# Nanobody design against a Butyrivibrio acyl-CoA thioester hydrolase

A phenylalanine in a surface loop is the landmark of this site on the target, a YbgC/YbaW family acyl-CoA thioester hydrolase from Butyrivibrio. All structures and binding effects here come from computation rather than experiment.

Target: MYNYERQVKYYETDKMGVVHHSNYIRWFEEARVEFMRDNDISYRHMEEEGIQIPVVSVSCKYKSPAKFDDDVIVKTWIKKFNGIIIELAYEVVDKNDGQIRVTGESSHCFVDDKTFKPINLKREREDLYNRFEKAAEE

Starting nanobody: EVQLQESGGGLVQAGGSLRLSCAASGSIDSILSTGWYRQAPGKQREVVAVIIREVATRYVDSVKGRFTISRDNAKNTVYLQMNSLKPEDTAVYYCNVWPLIPDLGEEWGKGTLVTVSS

In silico complex, binder last:
């Protein structure tokens, strides 16, 4: 599990100061990228090696609103990883009282940027596979 | 085991359209990826279009805006609508399926010939 802390920005809110629902998906991405970097997994490096990681699905369940100037924690962890598909889960909580704002999930596939075929990381990129597998244990 | 049957190939004049179909038979629990590849005479097989998990589509640049891949899950069939065909699109078109289970490999169809005359 990885904790990504951020402060709600004014441009992420409506005129009532409530976070627009679309921004939670952006926070998931921020948290996901930081989680991967913390595990020595760079999106840029993967792209340089010819690996694309398309988003297959993203979902959100809204529990309570976050507001401008709130401090939030986006908790991120791997639900499933089989070397071809990775499924992540997210939980956005208020930093001060731990109240749940949003829960979410995303699913991603590893594909070759030239053939668009799925990549089996276990067979074709074992070092990267091992990094993801270790990250899933945390 | 999955078997793939392509259809819809043929001879067409430049600017014309064809719709390729690939019907899958046998037991299919889950499909990660399905799509179309083509091989022109004396060339290597290349990707044309792919659907990942039934929603994420990818196209090679040379066909973007002209070709559309789609899938009918009820019929276990993937389609390639090819519009504005060019002589350079002449090739044998192969259907491909990649199962979700990591230990299973991809399956290929036998191919269907598309010839685009100028």
């Amino acid at each position: 599990m990885y904790n990504y802390e951020r402060q709600v920005k004014y441009y992420e809110t409506d005129k009532m100061g409530v976070v627009h629902h679309s921004n939670y998906i952006r926070w998931f991405e921020e948290a996901r990228v930081e989680f991967m970097r913390d595990n020595d997994i760079s999106y840029r490096h993967m792209e340089e090696e010819g690996i694309q990681i398309p988003v297959v699905s993203v979902s959100c369940k809204y529990k309570s609103p976050a507001k401008f100037d709130d401090d939030v924690i986006v908790k991120t962890w791997i639900k499933k990883f089989n070397g071809i598909i990775i499924e992540l889960a997210y939980e956005v909580v208020d930093k001060n009282d731990g109240q749940i704002r949003v829960t979410g999930e995303s699913s991603h596939c590893f594909v070759d940027d030239k053939t668009f075929k799925p990549i089996n990381l276990k067979r074709e990129r074992e070092d990267l596979y091992n990094r993801f597998e270790k990250a899933a244990e945390e | 085991e999955v078997q793939l049957q392509e259809s819809g190939g043929g001879l067409v004049q430049a600017g014309g359209s064809l719709r390729l179909s690939c019907a899958a038979s046998g037991s299919i629990d889950s499909i990660l990826s399905t799509g179309w590849y083509r091989q022109a005479p004396g060339k290597q097989r290349e990707v044309v279009a792919v659907i990942i998990r039934e929603v994420a589509t990818r196209y090679v640049d040379s066909v973007k805006g002209r070709f559309t891949i789609s899938r009918d899950n009820a019929k276990n069939t993937v389609y390639l609508q090819m519009n504005s065909l060019k002589p350079e699109d002449t090739a044998v078109y192969y259907c491909n399926v990649w199962p979700l289970i990591p230990d299973l490999g991809e399956e290929w169809g036998k191919g269907t010939l598309v010839t685009v005359s100028s």

Numbering is sequential along each chain, not an antibody scheme. Mutations are always in the binder.

## 1. Arg58 to Met

Arg58, in CDR2, rests against target Phe116. Seemingly, the Met58 variant's predicted affinity is higher than the starting nanobody's, and it becomes the working design. Methionine keeps Phe116 and adds target Val111. A flexible, uncharged chain probably suits this hydrophobic patch better than arginine does.

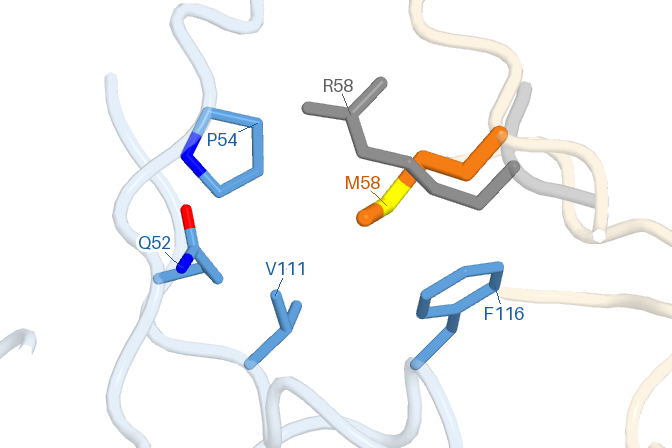
Arg58 (gray) to Met (orange), with target Gln52, Pro54, Val111 and Phe116 in blue. In every panel, a dashed line is a polar contact in that particular model; some don't hold up in repeat predictions, and the text doesn't count them.

## 2. Ser33 to Tyr, Met58 to Pro

Ser33, in CDR1, touches target Pro118, while Met58 covers Val111 and Phe116. Once both mutations are made, the predicted interaction is severely undermined, and neither is kept. No reliable pose emerges. Tyrosine may crowd the interface, or proline may distort the CDR2 backbone.

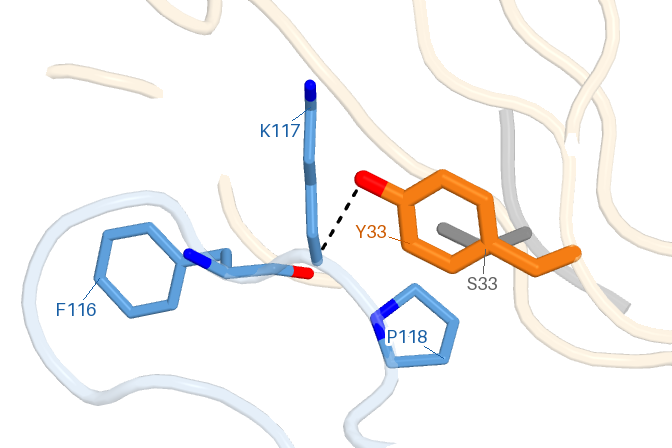
Ser33 to Tyr, with target Phe116, Lys117 and Pro118.

## 3. Leu32 to Ile, Val55 to Arg, Met58 to Phe, Pro102 to Gln

Leu32 (CDR1) contacts target Ile85, Cys109 and Pro118. Val55 (CDR2) grazes target Val56, Met58 covers Val111 and Phe116, and Pro102 (CDR3) meets Ile84. Put simply, these mutations are predicted to make the binder stick less tightly, so they are dropped.

Ile32 trades its partners for target Ile84, and Phe58 swaps Val111 for Pro54. Arg55 settles against target Val56, and Gln102 adds Asn120. The lost hydrophobic contacts may outweigh these gains, but no mutation can be singled out.

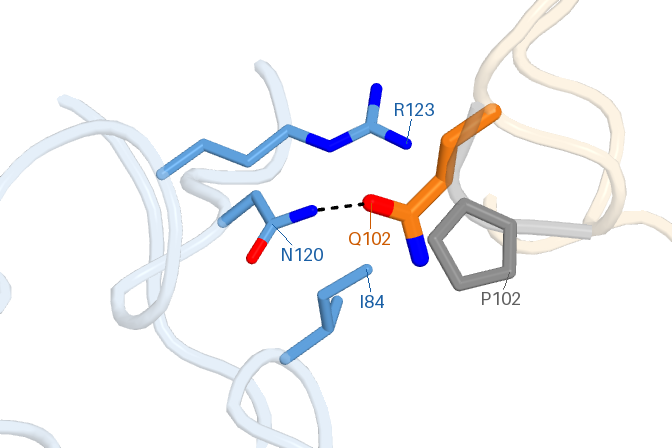
Pro102 to Gln near target Ile84, Asn120 and Arg123, with the old binder laid onto the new pose.

## 4. Thr34 to Glu

Thr34, in CDR1, has no stable target contact. Per the model, glutamate probably leaves recognition intact, and the working design stands. Glu34 also stays clear of the target, which may explain why its charge is tolerated despite some contact shifts elsewhere.

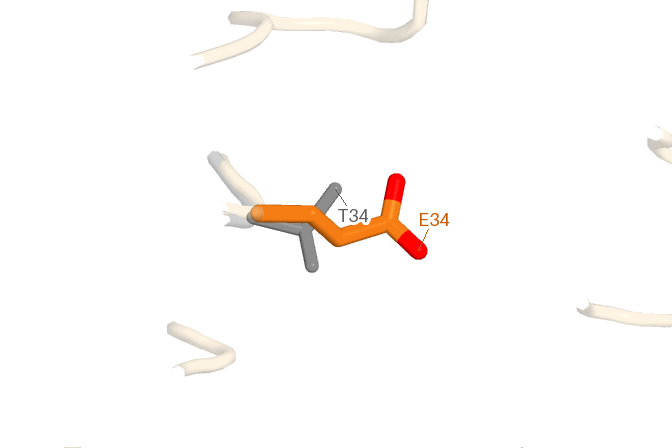
Thr34 to Glu, with no target residue close enough to draw.

## 5. Ser33 to Val, Ile101 to Gly

Ser33 touches target Pro118, whereas Ile101, in CDR3, has no regular partner. The pair probably makes no difference to computed binding and is set aside. Valine keeps the Pro118 contact, suggesting that a small branched group fits. Gly101 stays off the target, and binder Pro102 loses Ile84.

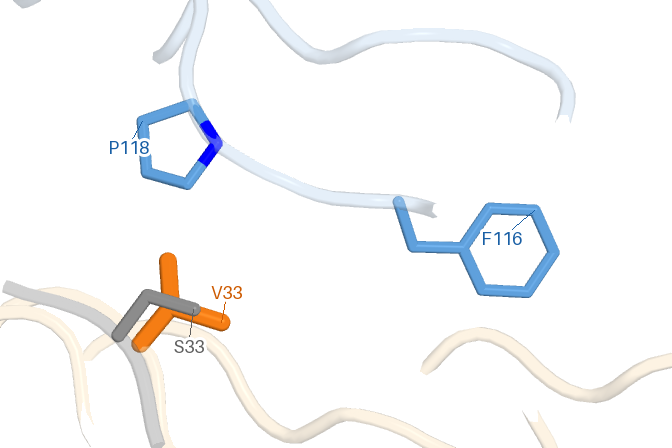
Ser33 to Val, with target Phe116 and Pro118.

## 6. Ser33 to Phe, Tyr59 to Lys

Ser33 sits against target Pro118, and Tyr59, in CDR2, brushes Phe116. The expected effect on affinity is detrimental, so neither mutation stays. Phe33 spreads across target Phe116, Lys117 and Pro118, while Lys59 remains marginal. As with tyrosine, a ring at 33 may be too bulky, although the lysine could also be responsible.

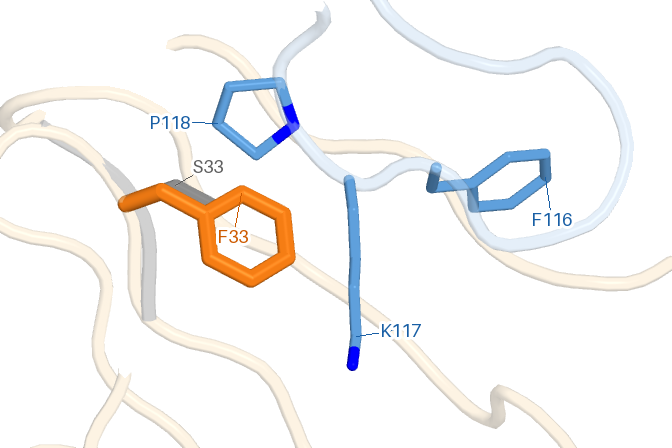
Ser33 to Phe, with target Phe116, Lys117 and Pro118.

## 7. Met58 to Phe, Pro102 to Asp

Met58 contacts target Val111 and Phe116, and Pro102 contacts Ile84. This variant's modelled affinity appears lower than that of the working design, which is retained. Phe58 again exchanges Val111 for Pro54, and Asp102 has no lasting contact. A rigid ring may fit less well than methionine, or the aspartate may carry a cost.

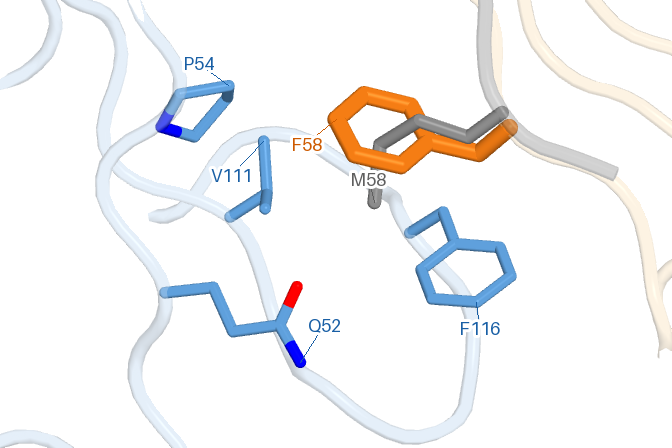
Met58 to Phe, with target Gln52, Pro54, Val111 and Phe116.

## 8. Leu32 to Ile

Leu32 lies against target Ile85, Cys109 and Pro118. Once it becomes isoleucine, the predicted interaction is essentially preserved, and the working design keeps leucine. Ile32 touches target Ile84 and Pro118, binder Arg53 picks up Ile85, and binder Pro102 releases Ile84. This patch seems to accept either aliphatic shape.

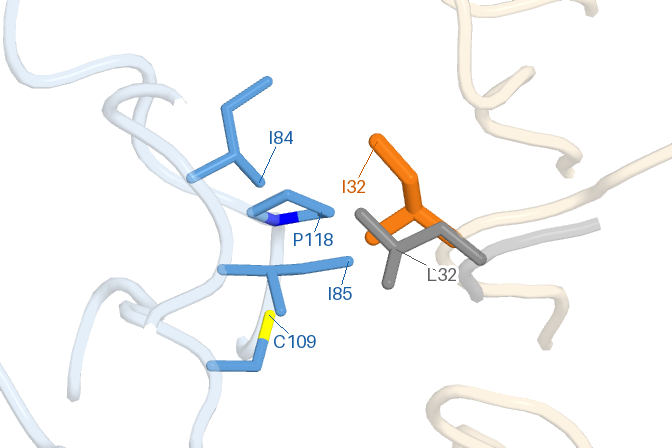
Leu32 to Ile, with target Ile84, Ile85, Cys109 and Pro118.

## 9. Val50 to Trp, Arg53 to Met

In CDR2, Val50 meets target Phe116 and Arg53 meets target Val56. Put simply, the pair makes the modelled binder stick far less tightly, and it is discarded. The complex is too uncertain to read contacts from. Tryptophan plausibly overfills the space beside Phe116, though losing the arginine may also matter.

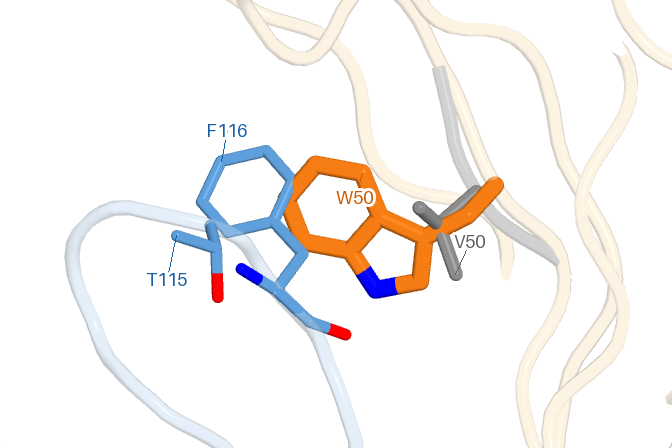
Val50 to Trp near target Thr115 and Phe116, with the variant laid onto the earlier pose.

## 10. Pro99 to Phe, Ile101 to Gly

Neither CDR3 residue consistently touches the target. Per the model, the pair probably enhances recognition, and both mutations enter the working design.

The new residues also lack stable contacts, but binder Leu104 now engages target Ile84, Pro118 and Asn120. Meanwhile, binder Leu32, Ser33 and Pro102 ease away from Ile85, Pro118 and Ile84, respectively. Removing a proline and adding a glycine may let CDR3 rearrange to present Leu104. Gly101 brings no gain in variant 5, which hints that Phe99 or the combination matters.

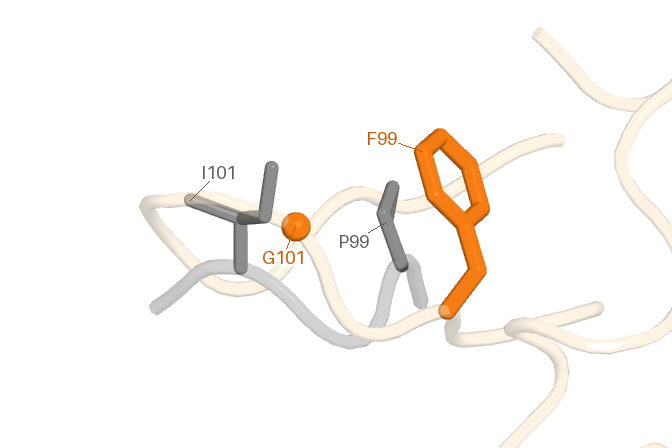
Pro99 to Phe and Ile101 to Gly, with no target residue within drawing range.

## 11. Ser33 to Val, Arg53 to Tyr

Ser33 now only skims target Pro118, and Arg53 lies on target Val56. The mutations probably impair computed binding and are not adopted. Val33 contacts Pro118 and Tyr53 keeps Val56. However, binder Tyr37 loses its hydrogen bond to the target Thr115 backbone, Glu106 its salt bridge to Lys117, and Ile52 its contact with Cys109. Since Val33 is tolerated in variant 5, tyrosine is the likelier cause.

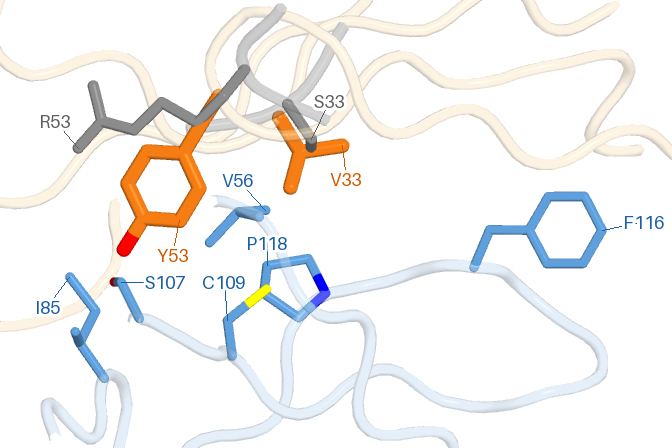
Arg53 to Tyr and Ser33 to Val, with target residues including Val56, Cys109 and Pro118.

## 12. Val55 to Ile

Val55 has no persistent target contact in the working design. No effect on affinity is expected, and valine stays. Ile55 just reaches target Val56, probably too lightly to matter.

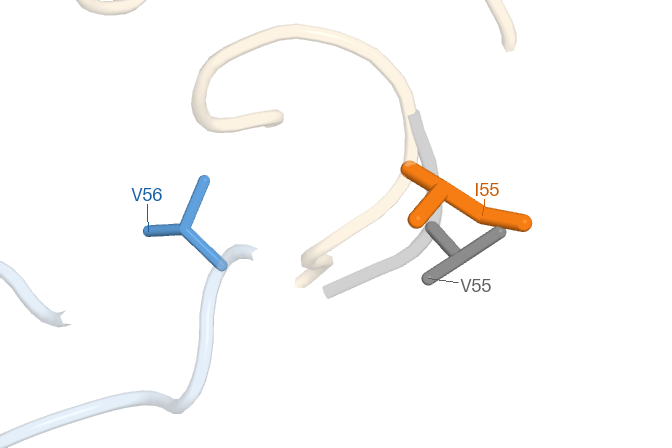
Val55 to Ile, with target Val56.

## 13. Met58 to Leu, Trp98 to Val

Met58 covers target Val111 and Phe116, while Trp98, in CDR3, covers Lys117 and Pro118. Seemingly, predicted affinity is about the same, so the working design is unchanged. Leu58 holds only Phe116, and Val98 keeps both partners. Binder Ile52 loses Cys109, but Ser33 gains target Pro118 and framework Trp108 gains Lys117, perhaps compensating.

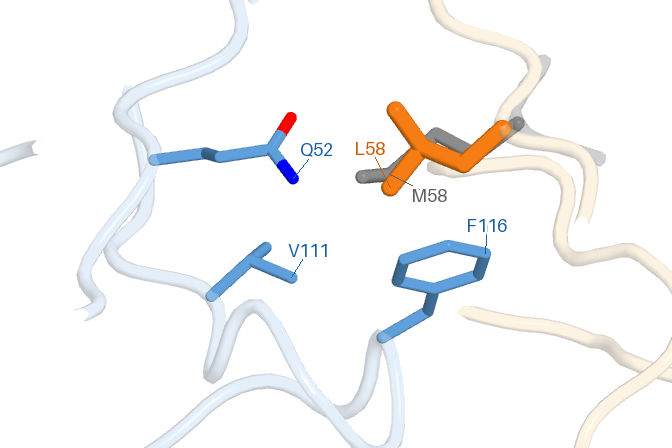
Met58 to Leu, with target Gln52, Val111 and Phe116.

## 14. Val50 to Ala, Ile52 to Phe, Met58 to Pro, Leu104 to Ile

In CDR2, Val50 touches target Phe116, Ile52 touches Pro54 and Cys109, and Met58 touches Val111 and Phe116. Leu104 meets target Ile84, Pro118, Ile119 and Asn120. Once these mutations are made, the modelled interaction is greatly weakened, and all are rejected.

The binder shifts position. Phe52 adds target Val111 and Phe116, but Ala50, Pro58 and framework Val47 all leave Phe116. Ile104 contacts only target Ile84 and Ile85, and the Tyr37 hydrogen bond disappears. Disrupted packing around the target's Phe116 loop is a likely explanation.

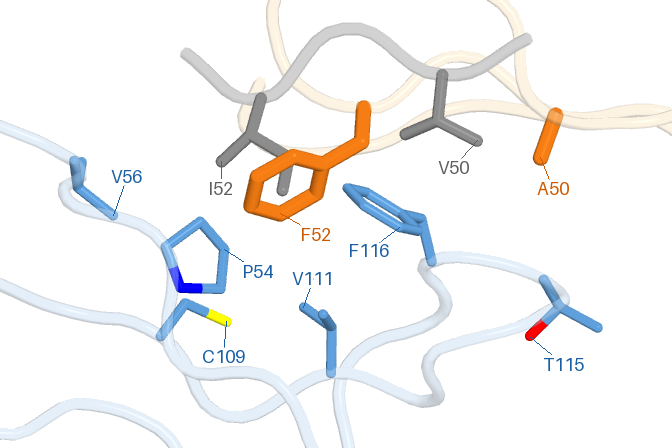
Ile52 to Phe and Val50 to Ala, with target residues including Pro54, Cys109, Val111 and Phe116.

## 15. Pro102 to Asp

Pro102 has lacked a regular target partner since variant 10. Aspartate probably makes no difference to predicted binding and is not kept. It too stays off the target. This casts suspicion on Phe58 in variant 7, although there Pro102 still has a contact to lose.

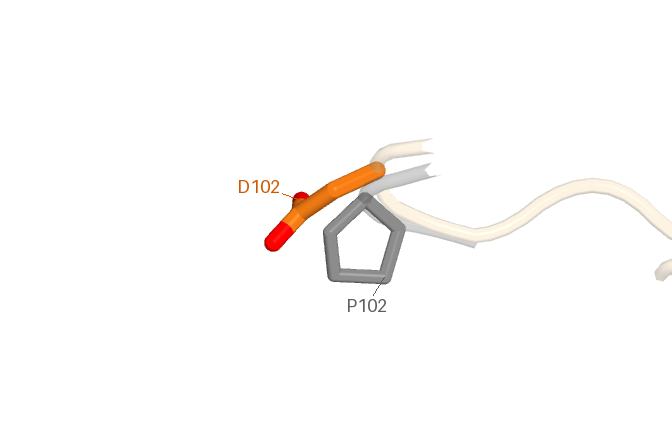
Pro102 to Asp, with no target residue near enough to show.

## 16. Ser33 to Val, Thr34 to Glu, Val55 to Ile, Gly105 to Trp

Ser33 grazes target Pro118, while Thr34, Val55 and CDR3's Gly105 have no stable contacts. The predicted effect on affinity is beneficial, and all four are carried forward.

Val33 settles on Pro118, Ile55 brushes target Val56 and Ser57, and Glu34 and Trp105 find no steady partner. Binder Leu32 loses Pro118 and Glu106 loses its salt bridge, so the contacts do not readily explain the gain. Only Trp105 is previously untried, but no variant isolates it.

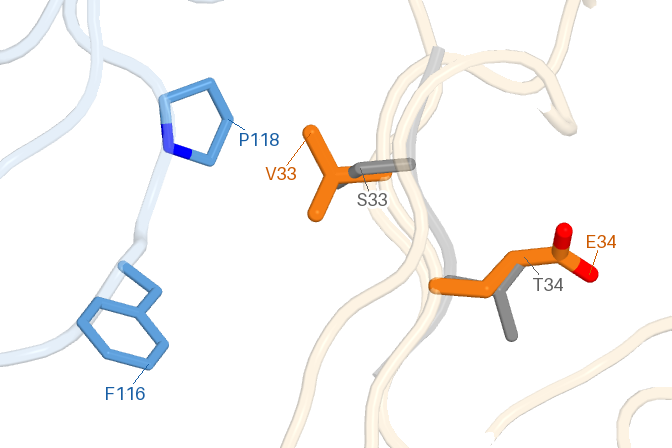
Ser33 to Val and Thr34 to Glu, with target Phe116 and Pro118.

## The final design

Variant 16 is the best overall, with predicted binding far better than the start. It carries Val33, Glu34, Ile55, Met58, Phe99, Gly101 and Trp105, and its interface is modelled with confidence.

Final nanobody: EVQLQESGGGLVQAGGSLRLSCAASGSIDSILVEGWYRQAPGKQREVVAVIIREIATMYVDSVKGRFTISRDNAKNTVYLQMNSLKPEDTAVYYCNVWFLGPDLWEEWGKGTLVTVSS

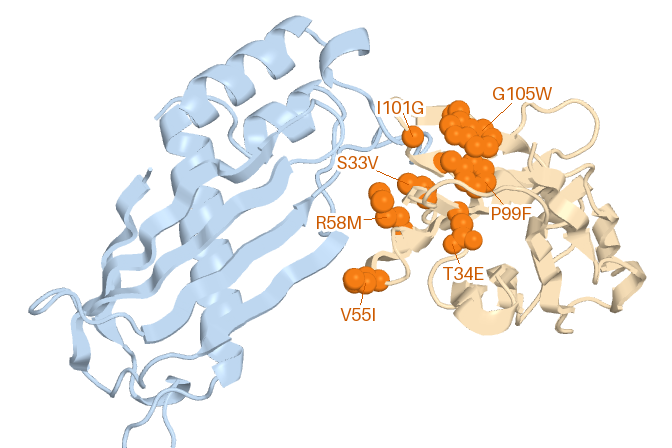
The final complex, with the target pale blue, the binder pale orange and the mutated side chains as orange spheres.

## What this target wants

The predictions favor hydrophobic cover for the target loop from Thr115 to Asn120. Binder Val47, Val50 and a flexible aliphatic residue at 58, such as methionine, surround target Phe116. A small residue at 33 and a nonpolar one at 98 meet Pro118, while binder Leu100 and Leu104 extend the packing to Ile84. Binder Ile52 and Arg53 cover target Pro54 and Val56.

Polar anchors complete the modelled interface. Binder Tyr37 hydrogen-bonds to the Thr115 backbone, and Asp103 pairs with target Asn120 and Arg123. CDR3 positions without contacts of their own also deserve attention, since they may position Leu104.

The predictions disfavor variants with aromatic rings at 33, 50, 53 or 58, or proline at 58. Each of those mutations is tested only alongside others, so these cautions remain inferences.